# Shaping a minibinder against a bacterial S4 domain protein

The target is a bacterial RNA-binding S4 domain-containing protein: MKRQKSRLDVLLVTRGLAPSRQKAQAMIMSGVVLVNDVPCVKSGTLVGSESNLRIKGEVSRFVGRGGDKIDKVIDEFGISLENCVAIDVGSSTGGFTDCLLQRGAKLVYAVDVGTNQLDYKLRSDSRVVVMEQTNIKDVCKEDFDPSPSFATIDVSFIGLEQVLPKVFSVLEDGAEVLALVKPQFELGKELVGKGGLVRDPELQARAVSKVEAFSEDLGFNFRGSIPAALKGAKSGNQEHFVFLQKP

The starting minibinder has 69 residues: MKTIEELKEENEFDYALLENSKPDYVEDQLEARGFYLPEDSEDEEIIEEYEKMSEELLDEHFQIILKFR

The binder's first helix runs past the target's K189, F185, F157, R65 and K23. The following loop lies against target A26, M27, S30 and V32, while the second helix and tail reach target V113, N135 and F157. Nothing here is measured: every structure and effect on binding is a model's prediction.

Each design adds swaps to the best sequence so far, the working design, and is compared with it.

## Design 1: F13->H

Binding with F13->H is predicted to improve. Phenylalanine in this first-helix position touches target K189 and V192; histidine keeps only K189. A more polar ring may suit the lysine's surroundings, though the contacts do not clearly explain the gain. The swap is kept.

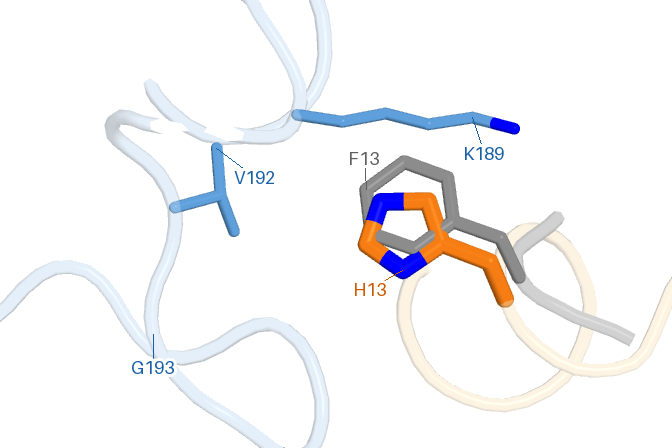
F13->H near target K189 and V192, with the old side chain gray, the new one orange and target residues blue. The close-ups each come from a single predicted structure, whose polar contacts are dashed; the description keeps to bonds found in a majority of the models.

## Design 2: D14->G/G34->D/Y36->M

Once D14->G/G34->D/Y36->M is introduced, predicted binding weakens. Binder D14 had rested on target F157, loop residue Y36 on target M27 and S30, and G34 had grazed the surface. The variant cannot be placed reliably. Glycine may loosen the first helix, but no swap is tested alone, and all are dropped.

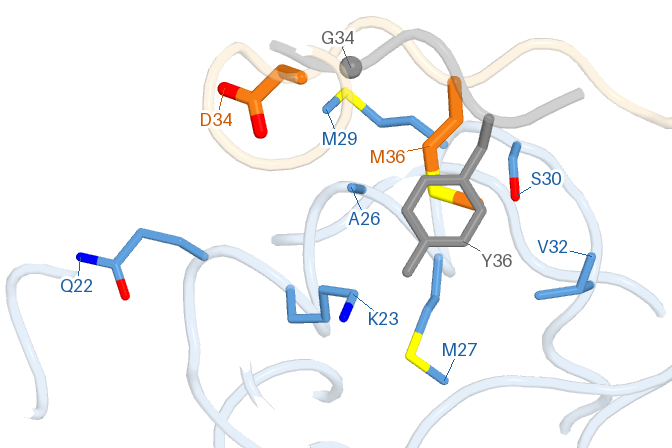
Y36->M and G34->D near target A26, M27, S30 and V32.

## Design 3: E31->S/R69->N

Our model suggests that E31->S/R69->N hinders recognition of the target. Binder E31 had formed salt bridges with target K23 and R65, while terminal R69 had reached target K137, F157 and I158. Shorter, neutral side chains probably cannot do the same, though the new pose is uncertain. Neither is kept.

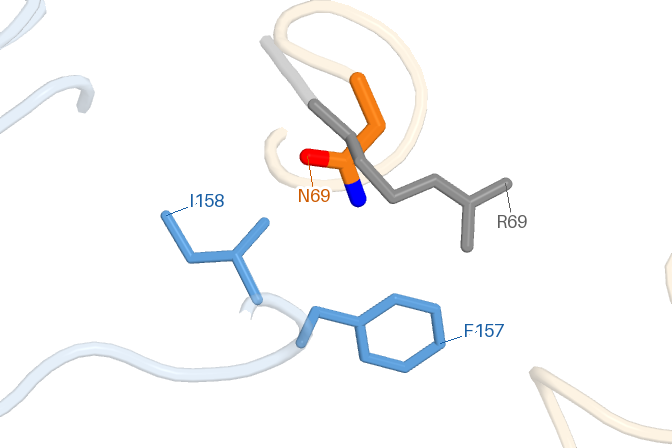
R69->N beside target F157 and I158.

## Design 4: R69->G

Predicted binding with R69->G worsens. Arginine had lain against target F157 and I158 and made a backbone hydrogen bond to target K137; glycine makes no lasting contact. The long side chain seems to anchor the tail, so R69 stays.

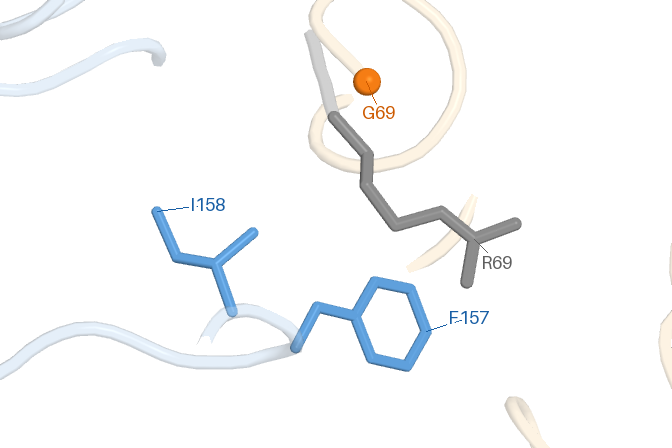
R69->G beside target F157 and I158.

## Design 5: P23->K/A32->M

Once P23->K/A32->M is introduced, the binder is expected to bind more tightly. Binder A32 had only brushed the target, whereas methionine reaches target Q117 and D119, with a backbone hydrogen bond to target Q22. Binder position 23 makes no steady contact either way, but removing proline may stabilize the helix. Either could help, and both carry forward.

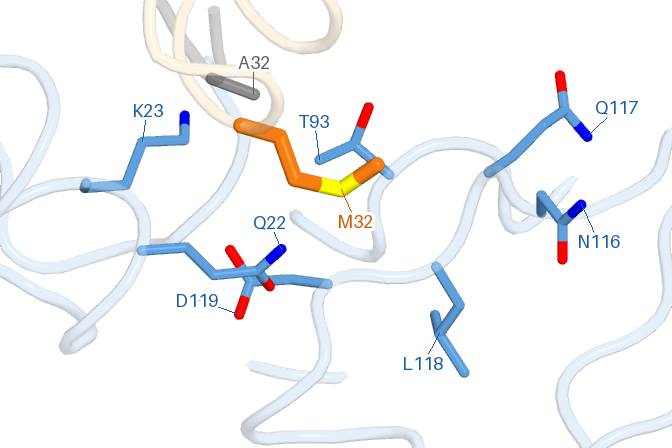
A32->M among target Q22, Q117 and D119.

## Design 6: Q29->R/H61->R

Our model suggests that Q29->R/H61->R strongly hinders recognition. Binder Q29 had hydrogen-bonded to target T93 and the Q117 backbone; arginine bonds to target S92 and Q117 instead. Binder position 61, in the second helix, remains marginal. Added positive charge may suit this lysine-rich site poorly. Both swaps are discarded.

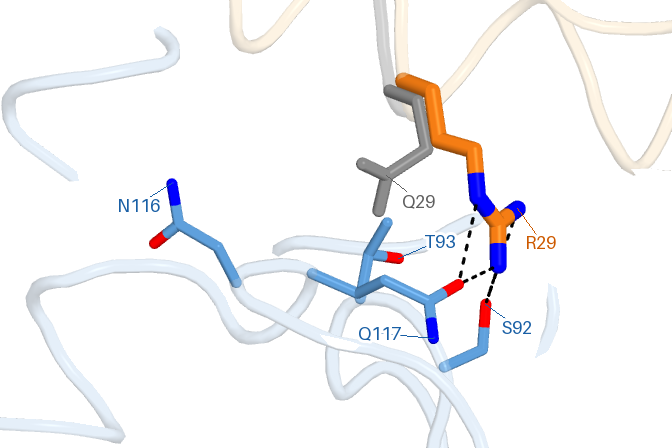
Q29->R near target S92, T93 and Q117.

## Design 7: S21->P/E27->Q

Computed binding with S21->P/E27->Q worsens sharply, and no dependable pose emerges. Binder S21 had touched target F185, and E27 had paired with target R65. Proline may distort the helix, and glutamine cannot form a salt bridge. The working design stands.

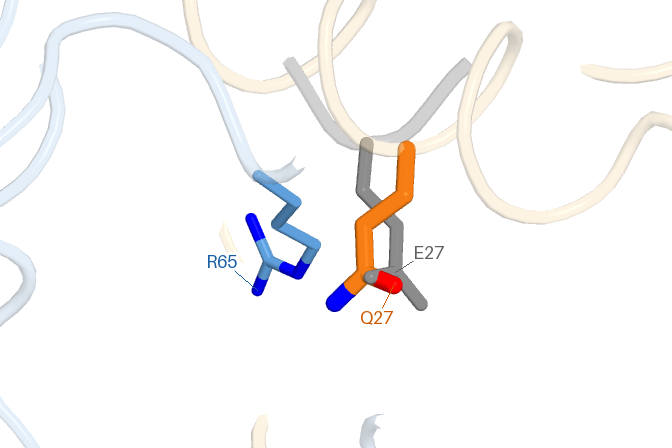
E27->Q beside target R65.

## Design 8: D14->M/L18->F/D24->Y

Once D14->M/L18->F/D24->Y is introduced, modelled binding becomes much weaker. Binder D14 and L18 had contacted target F157, and D24 had contacted target R65. Trading two acids for bulkier groups near a basic surface may be costly, but the new contacts cannot be trusted. None is adopted.

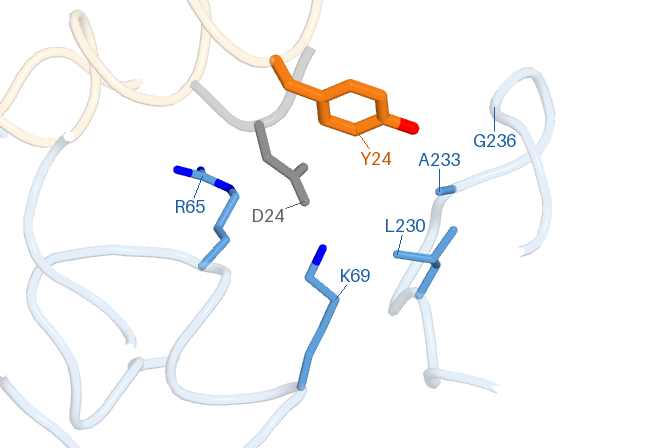
D24->Y, laid onto the earlier design's pose, near target R65 and K69.

## Design 9: Q29->I/E31->K/F68->W

Our model suggests that Q29->I/E31->K/F68->W greatly hinders recognition. Binder I29 still touches target T93 and Q117 but loses the hydrogen bonds. Reversing the charge at binder position 31 removes the salt bridges to target K23 and R65. In the tail, W68 retains contact with target V113 and N135, so the polar losses seem the likelier cause. All three are dropped.

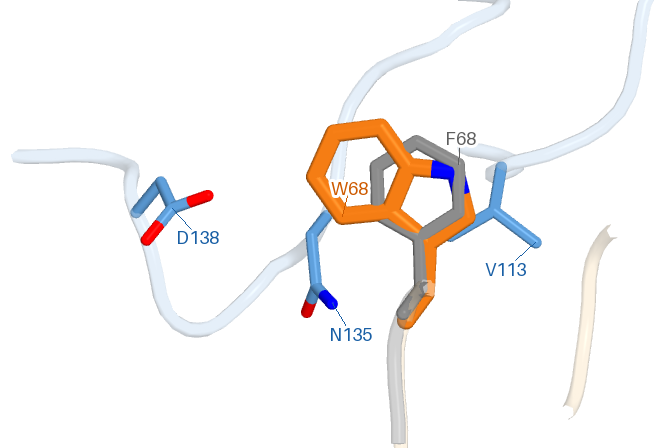
F68->W beside target V113 and N135.

## Design 10: L17->A/L18->F/I65->N

Binding with L17->A/L18->F/I65->N is predicted to improve. Binder A17 keeps target Q184 and F185 but gives up F157 and G196. Binder F18 adds target S156 to leucine's F157 contact, and N65 stays against F157. Nearby, binder D14 gains a salt bridge to target K189.

Shrinking one helix residue may let its aromatic neighbour settle in. L18->F also appeared in design 8, so it does not guarantee a gain. All three swaps enter the working design.

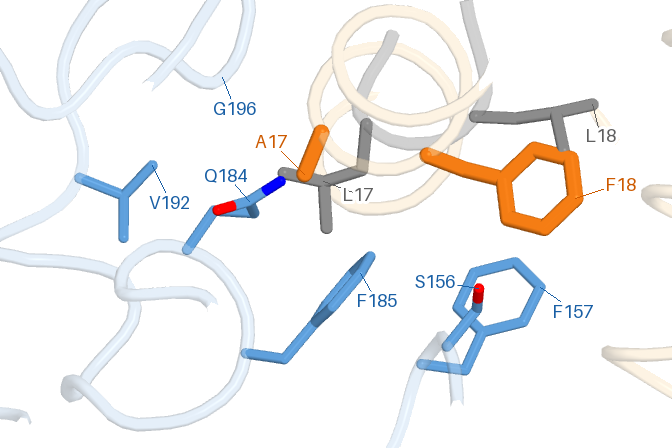
L17->A and L18->F near target S156, F157, Q184 and F185.

## Design 11: Y36->L/F62->M

Once Y36->L/F62->M is introduced, the binder is expected to bind more weakly. Binder L36 keeps target A26, M27 and S30 but loses V32, while M62 still meets target F157. The original rings may cover these patches better, and both are retained.

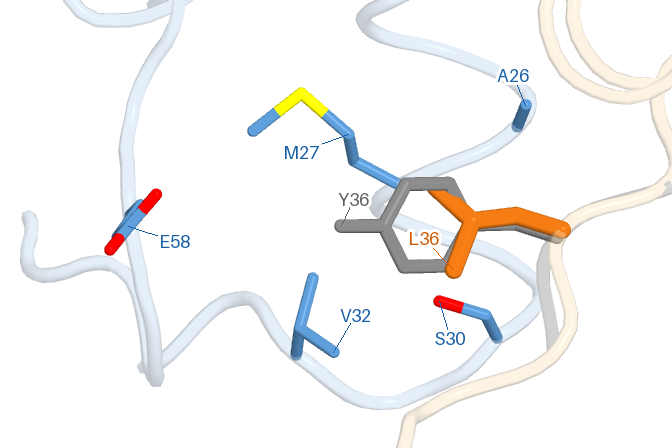
Y36->L near target A26, M27, S30 and V32.

## Design 12: E12->P/S21->A/E27->I

Our model suggests that E12->P/S21->A/E27->I severely hinders recognition, leaving the pose unresolved. Binder E12 had no stable contact and S21 only glancing ones, but E27 had a salt bridge to target R65. Losing that charge and putting proline in the helix are both plausible causes. The swaps are set aside.

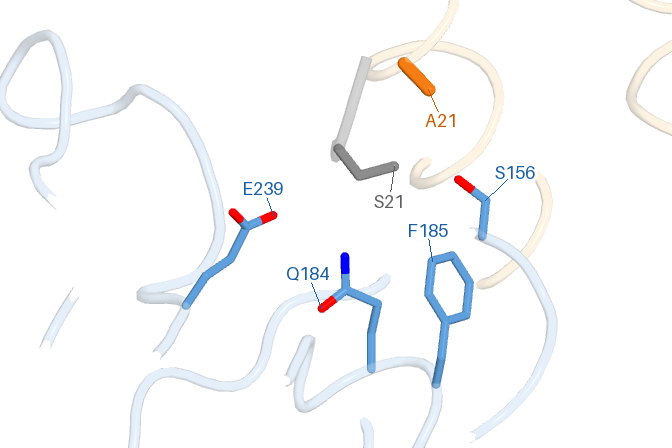
S21->A, laid onto the earlier design's pose, near target S156, Q184 and F185.

## Design 13: A17->D/Y25->F/E27->D

Predicted binding with A17->D/Y25->F/E27->D worsens greatly. Without a reliable pose, only the old contacts guide us. Binder D17 puts charge where alanine met target Q184 and F185, binder F25 lacks the hydroxyl that bonded to target Q117, and binder D27 has less reach toward target R65. Nothing carries forward.

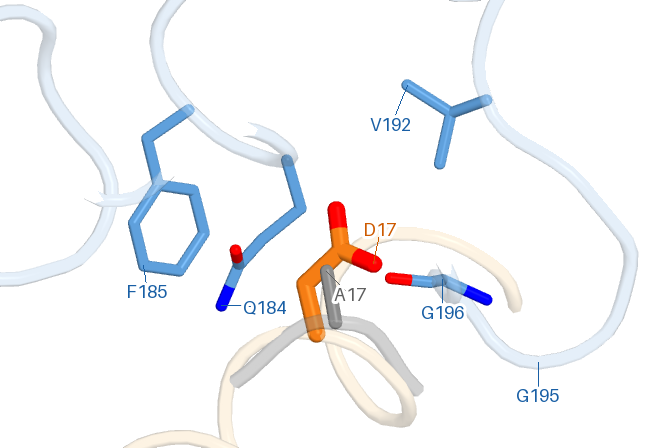
A17->D near target Q184 and F185.

## Design 14: S21->D/H61->S

Once S21->D/H61->S is introduced, modelled binding becomes tighter. Where serine only skimmed the surface, binder D21 forms a salt bridge with target K182, hydrogen-bonds to S156 and touches F185. These gains seem to outweigh the like charge of nearby target E239. Binder S61 gives up histidine's faint contact with target Q117. Both swaps are kept, though their effects are not separated.

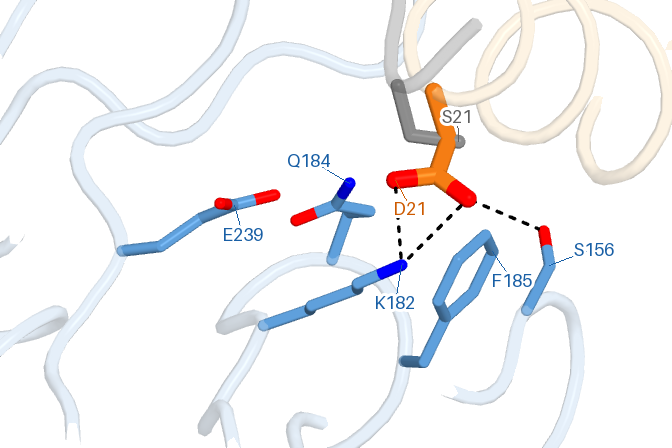
S21->D among target S156, K182, F185 and E239.

## Design 15: D21->Q/L66->I

Our model suggests that D21->Q/L66->I hinders recognition. Binder Q21 keeps the hydrogen bond to target S156 but loses the K182 salt bridge and the F185 contact. Binder position 66 touches target F157 either way, which points toward aspartate's charge as the useful feature. Neither swap is adopted.

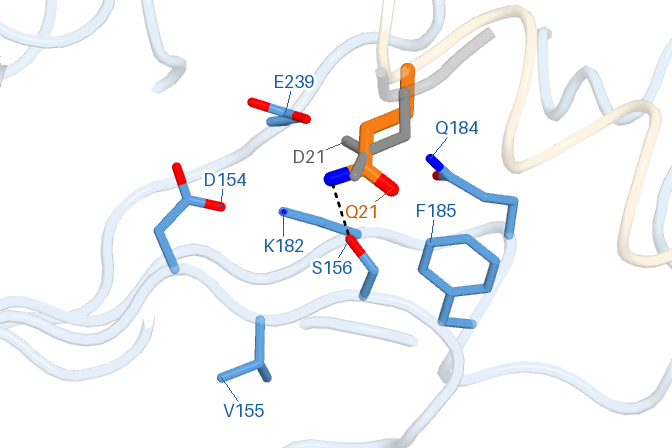
D21->Q among target S156, K182 and F185.

## Design 16: F18->Y/K22->Y/K23->R

Binding with F18->Y/K22->Y/K23->R is predicted to worsen sharply. Binder Y18 keeps target S156 and F157, binder Y22 closes onto S156, and binder R23 just reaches target K234 and S235. Contacts with target G114 and N135 diminish elsewhere, but this hardly explains so large a drop. The working design is unchanged.

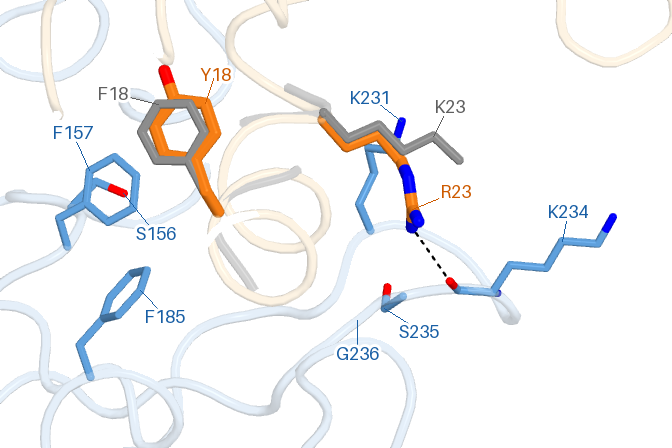
F18->Y and K23->R with target S156, F157, K234 and S235.

## The final design and what this target wants

The best overall is design 14, predicted to bind far better than the start: MKTIEELKEENEHDYAAFENDKKDYVEDQLEMRGFYLPEDSEDEEIIEEYEKMSEELLDESFQINLKFR

It carries F13->H/L17->A/L18->F/S21->D/P23->K/A32->M/H61->S/I65->N.

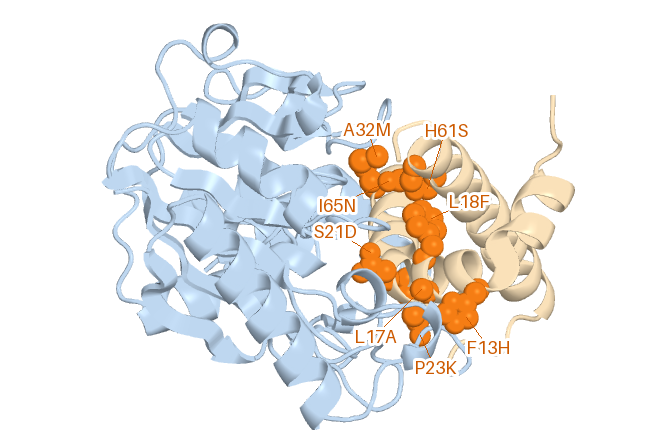
The final complex, with the target pale blue, the binder pale orange and changed side chains as orange spheres.

The predictions favor a first helix that offers acids to the target's basic residues: binder D14 to target K189, D21 to target K182, and E27, D28 and E31 to target R65. Along that helix they also favor histidine at 13, a small uncharged residue at 17, hydrogen-bonding glutamine at 29 and methionine at 32.

Aromatic rings appear to suit the nonpolar patches: binder F18 and F62 at target F157, Y36 at target M27 and V32, and F68 at target V113. Arginine is preferred at the binder's last position.

The predictions disfavor proline in the first helix, removing or reversing its interface acids, and trimming the terminal side chain. Only positions 13 and 69 are tested alone, so the other preferences are inferred from grouped swaps and modelled contacts.